# Mutating an antibody Fv against FAD assembly factor SdhE

The target is the FAD assembly factor SdhE from Niveibacterium: MSALKERVKWRSRRGLLELDIFFTRFYEQKLDTLSDAELETLLDLLTTDDIELWKWVGGREECPVEEWKGLIAAIRQS

The starting Fv, with heavy and light chains each numbered sequentially: VH: QVQLVQSGAEVKKPGASVKVSCKASGYTFTDYIMHWVRQAPGQGLEWMGEIEPEEDEPNYNEKFKSRVTMTRDTSTSTVYMELSSLRSEDTAVYYCAREGFDDYLGLWGQGTTVTVSS VL: DIQMTQSPSSLSASVGDRVTITCRASQGIFYGVAWYQQKPGKAPKLLIYSTKNLHTGVPSRFSGSGSGTDFTFTISSLQPEDIATYYCQQGKSTPWTFGQGTKLEIK

None of these antibodies has been made or assayed, and all structures and effects on binding are computed predictions.

Trial 1. Heavy E99V + light K92S ranks far worse than the starting design. In that design, heavy E99 in CDR-H3 forms salt bridges with target R7 and R11, while light K92 in CDR-L3 forms one with target D44. Neither valine nor serine can supply the missing charge, and the variant cannot be placed reliably on the target. Either loss, or both, could be responsible, and the starting design remains the parent sequence.

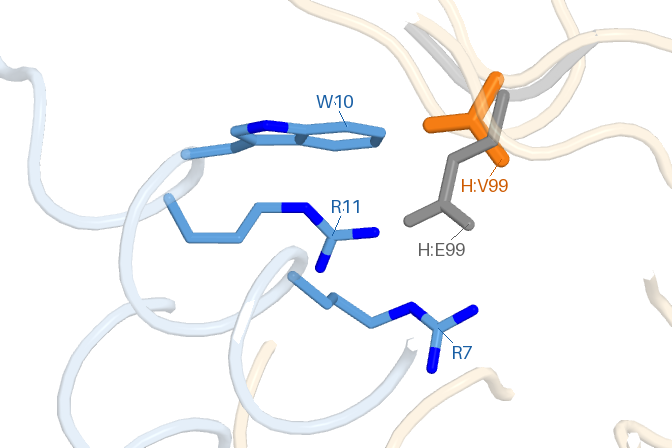
Heavy E99V near target R7, W10 and R11, with the variant laid onto the earlier pose, the old side chain gray, the new one orange and target residues blue. Only one of the repeated predictions is pictured each time, with dashes for its possible hydrogen bonds; the description keeps to bonds found in a majority of the models.

Trial 2. Heavy I33Y + light F30H is expected to enhance affinity. In CDR-H1, the isoleucine touches target A3 and W10, whereas the larger tyrosine lies against R7 and W10. In CDR-L1, histidine keeps the phenylalanine's contacts with target V65 and W68 and adds a hydrogen bond to D44, so a polar ring plausibly suits this border between hydrophobic and acidic surface. The backbone of heavy D31 also gains a hydrogen bond to target W10. The two contributions cannot be separated, and both mutations enter the parent sequence.

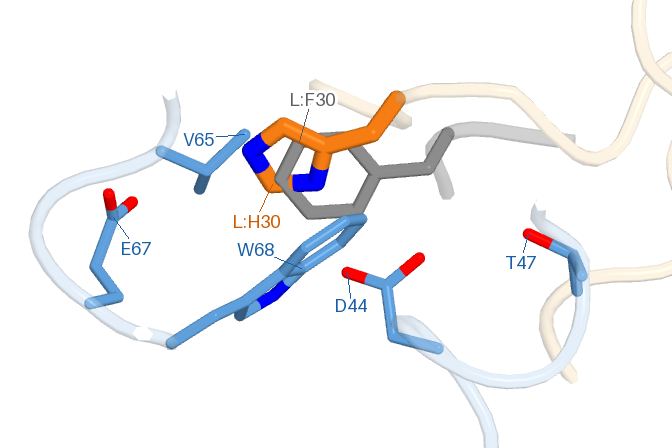
Light F30H with target D44, V65 and W68.

Trial 3. Heavy F101R ranks higher than the parent sequence and is kept. Like the phenylalanine, this CDR-H3 arginine rests against target W10 and R13 and bonds to R11 through its backbone. It also donates a hydrogen bond to the backbone of W10. Arginine combines a long, flat-ended side chain with hydrogen bond donors, a mixture that may suit this site well enough to offset the nearby positive charge of target R13.

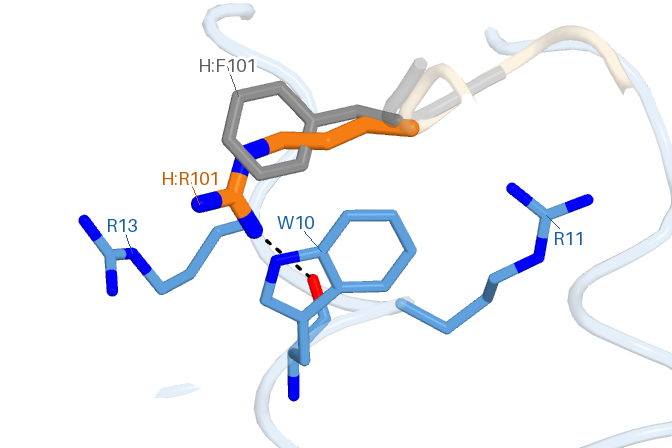
Heavy F101R beside target W10, R11 and R13.

Trial 4. With heavy E99D + G100D, the design ranks far lower, and the parent sequence stands. Heavy E99 pairs with target R7 and R11 and touches W10, and the backbone of heavy G100 hydrogen bonds to R11. The variant has no dependable bound structure, even though it offers more negative charge to a basic patch. A shorter acid at 99 or a side chain in place of the flexible glycine could disturb CDR-H3, but this pair cannot show which.

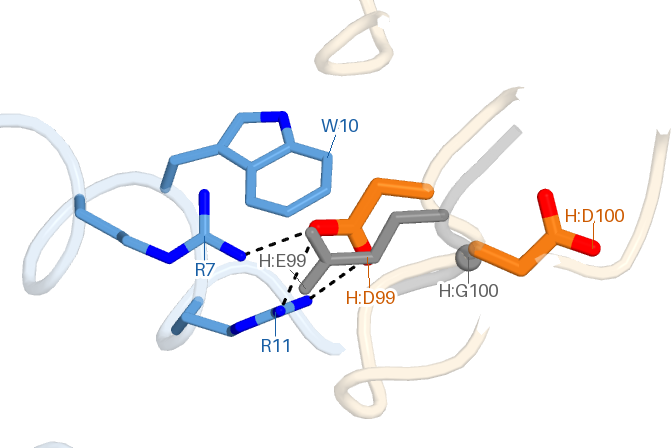
Heavy E99D + G100D near target R7, W10 and R11.

Trial 5. Light K92S alone is expected to reduce affinity sharply and is discarded. The lysine lies along target D44 and pairs with its carboxylate. Serine is short and neutral, and with it the prediction no longer settles on a binding position. This salt bridge therefore appears to be an anchor. Its loss could account for trial 1, which leaves the effect of heavy E99V unknown.

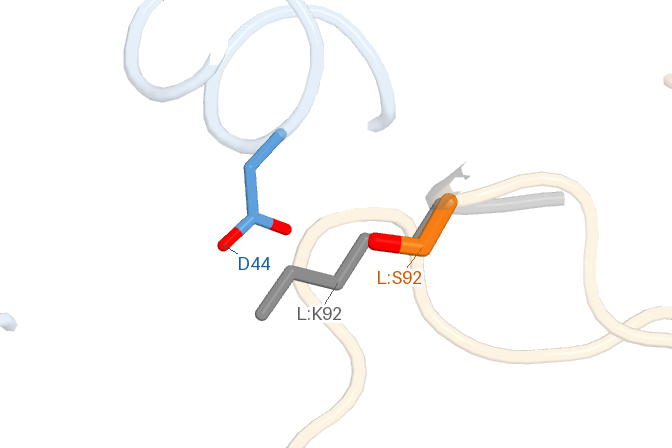
Light K92S near target D44, with the variant laid onto the earlier pose.

Trial 6. Light G91T leaves the ranking essentially unchanged and is not adopted. Glycine and threonine at this CDR-L3 position both only graze target T47, while the hydrogen bond from light H30 to target D44 disappears. There seems to be room for a small side chain here, but little for it to gain.

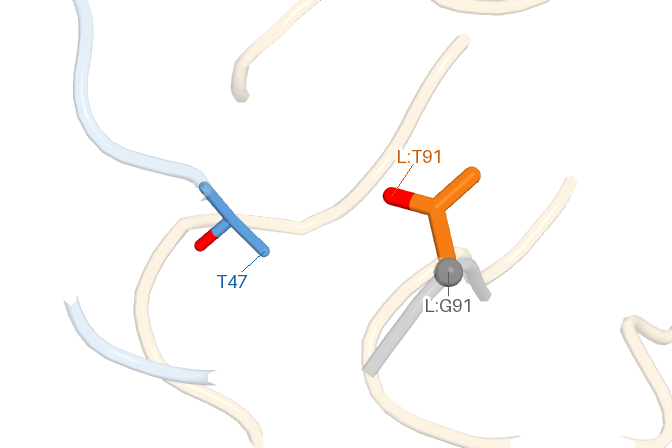
Light G91T beside target T47.

Trial 7. Heavy Y33P + light G32E ranks much worse, and no trustworthy complex emerges. In the parent sequence, heavy Y33 covers target R7 and W10, and the backbone of light G32 in CDR-L1 hydrogen bonds to target T47. Proline removes the aromatic ring and restricts the backbone, while glutamate adds bulk and negative charge near target D44. Either could be damaging, and neither is kept.

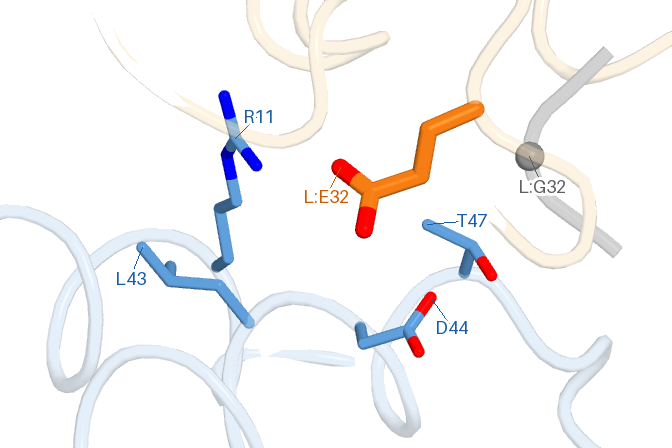
Light G32E near target R11, L43, D44 and T47.

Trial 8. Light K92H ranks far below the parent sequence and is dropped. As with serine, the lysine's salt bridge to target D44 gives way to an uncertain binding position. Histidine is shorter than lysine and mostly uncharged at neutral pH. Together, the two substitutions suggest that polarity is insufficient here and that the site needs reach, positive charge or both.

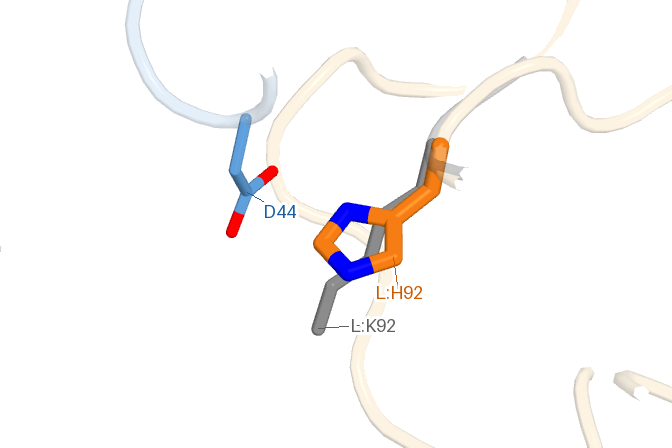
Light K92H near target D44, with the variant laid onto the earlier pose.

Trial 9. A large reduction in affinity is expected for light G32H + S50G, so the parent sequence is retained. Both original residues hold target T47, light G32 through its own backbone and light S50, in CDR-L2, through a hydrogen bond to the target's backbone. The variant cannot be positioned with any certainty. Histidine may crowd this close approach, and glycine removes the serine hydroxyl, but their separate effects are unknown.

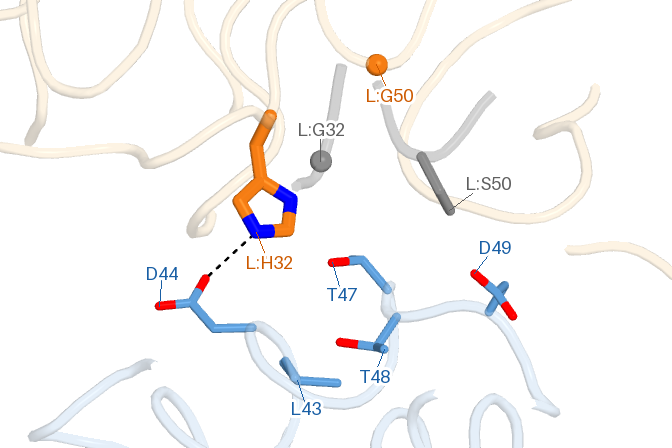
Light G32H + S50G near target D44, T47, T48 and D49.

Trial 10. Heavy Y32S + E99D ranks about level with the parent sequence, which stays in place. Heavy position 32 in CDR-H1 only brushes target W10 with either side chain. Heavy D99 preserves the salt bridges to target R7 and R11 and the contact with W10. Heavy D102 and D103 gain salt bridges to target R14 and R11, respectively, with no net benefit. Since the shorter acid is tolerated here, G100D becomes the likelier cause of the result in trial 4.

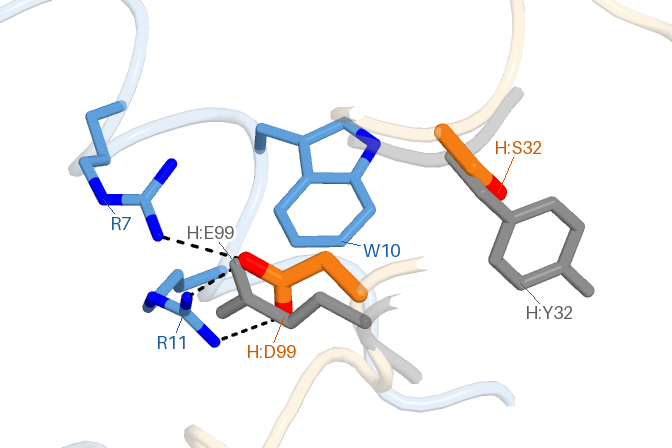
Heavy Y32S + E99D with target R7, W10 and R11.

Trial 11. Light Y31R + W96M ranks far lower and is set aside. The CDR-L1 tyrosine rests against target T48 and W68, whereas arginine reaches toward E40 and D44, forming salt bridges with both. In CDR-L3, tryptophan has a marginal contact with target R7, and methionine has no consistent partner. The Fv changes position, and light H30 loses its hydrogen bond to target D44 and its contact with V65. The new charge pairs apparently do not compensate for the disturbed fit, though either mutation could cause it.

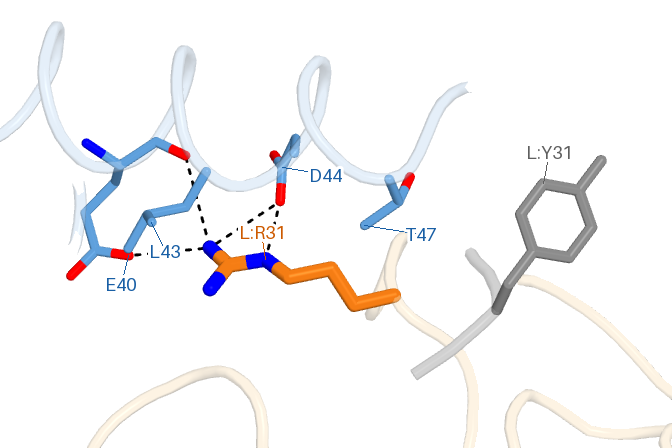
Light Y31R with target E40, L43, D44 and T47, with the old binder laid onto the new pose.

Trial 12. Heavy R101D + light N53D is expected to reduce affinity greatly, and neither mutation is carried forward. The short aspartate at heavy 101 keeps none of the arginine's contacts with target W10, R11 and R13. Heavy E99 and G100 also lose their bonds to R11, which instead bonds to the backbone of light G91 and K92. In CDR-L2, light D53 still touches target D49 but now sets one negative charge against another. Both the lost contacts and this repulsion may contribute.

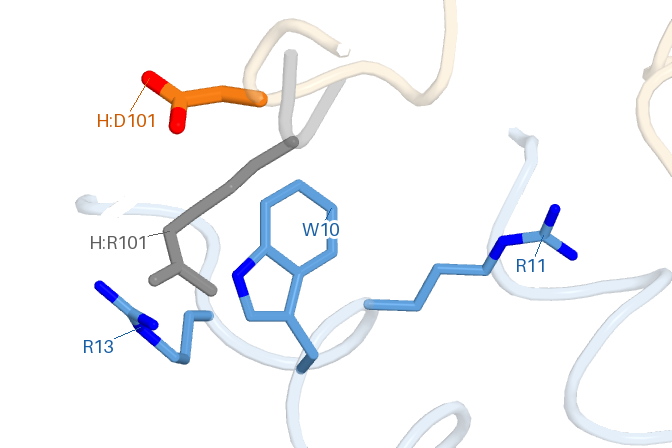
Heavy R101D near target W10, R11 and R13.

Trial 13. Heavy R101K + light S50L also ranks far worse, leaving the parent sequence unchanged. Lysine retains the contact and hydrogen bond with target W10 but loses R11 and R13. Leucine touches target T47 but cannot replace the serine's hydrogen bond to its backbone. The Fv settles differently, and light Y31 leaves target T48, although heavy D103 gains salt bridges to target R7 and R11. With two mutations present, the decline cannot be assigned to lysine alone.

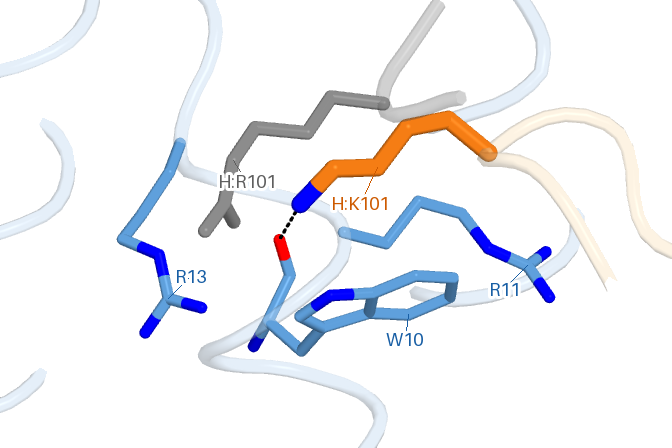
Heavy R101K beside target W10, R11 and R13.

Trial 14. Heavy D31V + R101W ranks lower than the parent sequence and is not retained. Valine in CDR-H1 keeps the backbone hydrogen bond to target W10. Tryptophan reproduces the arginine's hydrogen bonds and its contacts with target W10 and R13, without the opposing charge. The contacts do not explain the decline, and they show that a hydrogen bond from heavy 101 to W10 does not guarantee a high rank.

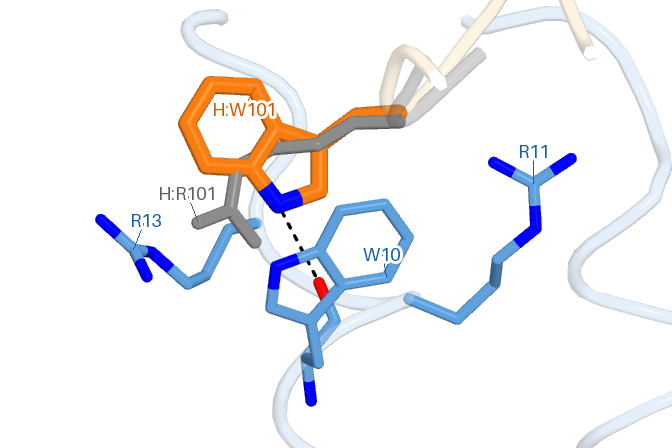
Heavy R101W beside target W10, R11 and R13.

Trial 15. Enhanced affinity is expected for heavy Y32F + light N53S, which becomes the parent sequence. Phenylalanine, like the tyrosine, makes only faint contact with target W10. Light N53 simply touches target D49, whereas serine hydrogen bonds to it, and light K52 gives up its salt bridge to the same residue. A small neutral donor may fit this acidic loop well, although Y32F could share the credit.

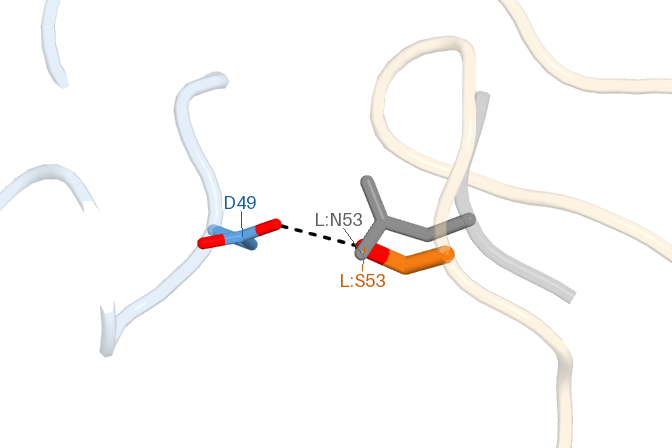
Light N53S beside target D49.

Trial 16. Heavy D102S + D103G ranks better, and both CDR-H3 mutations are kept. Heavy D102 sits near the similarly charged target D50, whereas serine removes that charge and contacts target T47. Heavy 103 is only at the fringe of target R11 before and after. Light G91 gains a backbone hydrogen bond to R11 as heavy R101 loses one. Relief of repulsion is a plausible explanation, though the glycine may also help the loop adjust.

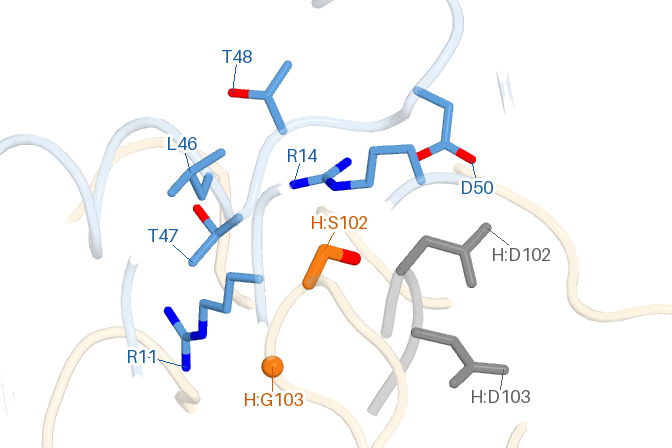
Heavy D102S + D103G near target R11, R14, T47 and D50.

The best design comes from trial 16 and carries heavy Y32F + I33Y + F101R + D102S + D103G and light F30H + N53S. It ranks far higher than the starting design, and its interface is predicted with confidence.

Its sequence is: VH: QVQLVQSGAEVKKPGASVKVSCKASGYTFTDFYMHWVRQAPGQGLEWMGEIEPEEDEPNYNEKFKSRVTMTRDTSTSTVYMELSSLRSEDTAVYYCAREGRSGYLGLWGQGTTVTVSS VL: DIQMTQSPSSLSASVGDRVTITCRASQGIHYGVAWYQQKPGKAPKLLIYSTKSLHTGVPSRFSGSGSGTDFTFTISSLQPEDIATYYCQQGKSTPWTFGQGTKLEIK

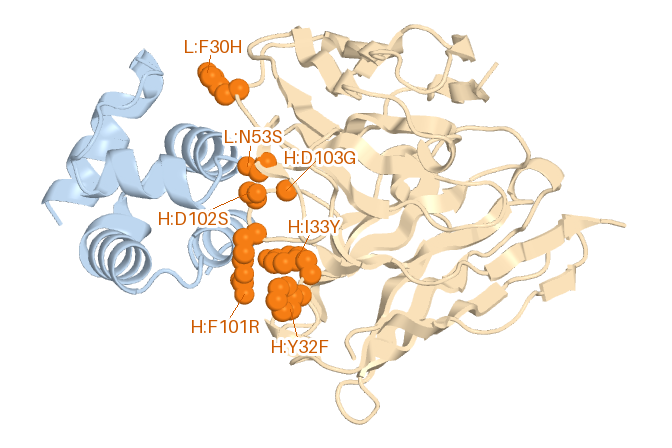
The final complex, with the target pale blue, the binder pale orange and side chains that differ from the start shown as orange spheres.

On the target's helix bearing R7, W10 and R11, the predictions favor acids at heavy 50 and 99 to pair with R7, tyrosine at heavy 33 against R7 and W10, and arginine at heavy 101 against W10 and the adjoining R13. Glutamate or aspartate appears acceptable at heavy 99, while heavy 100 is best left as glycine.

Around target D44, they favor lysine at light 92, where both replacements tried sharply reduce predicted affinity. Histidine at light 30 and tyrosine at light 31 provide rings against target W68, with the histidine also bonding to D44. Target T47 and D49 appear to suit small residues that make close hydrogen bonds: glycine at light 32 and serine at light 50 and 53.

The predictions argue against bulk at light 32 and 50 and against acids facing target D49 and D50, although this evidence comes from paired mutations. They also give no reason to add salt bridges at the expense of the existing fit.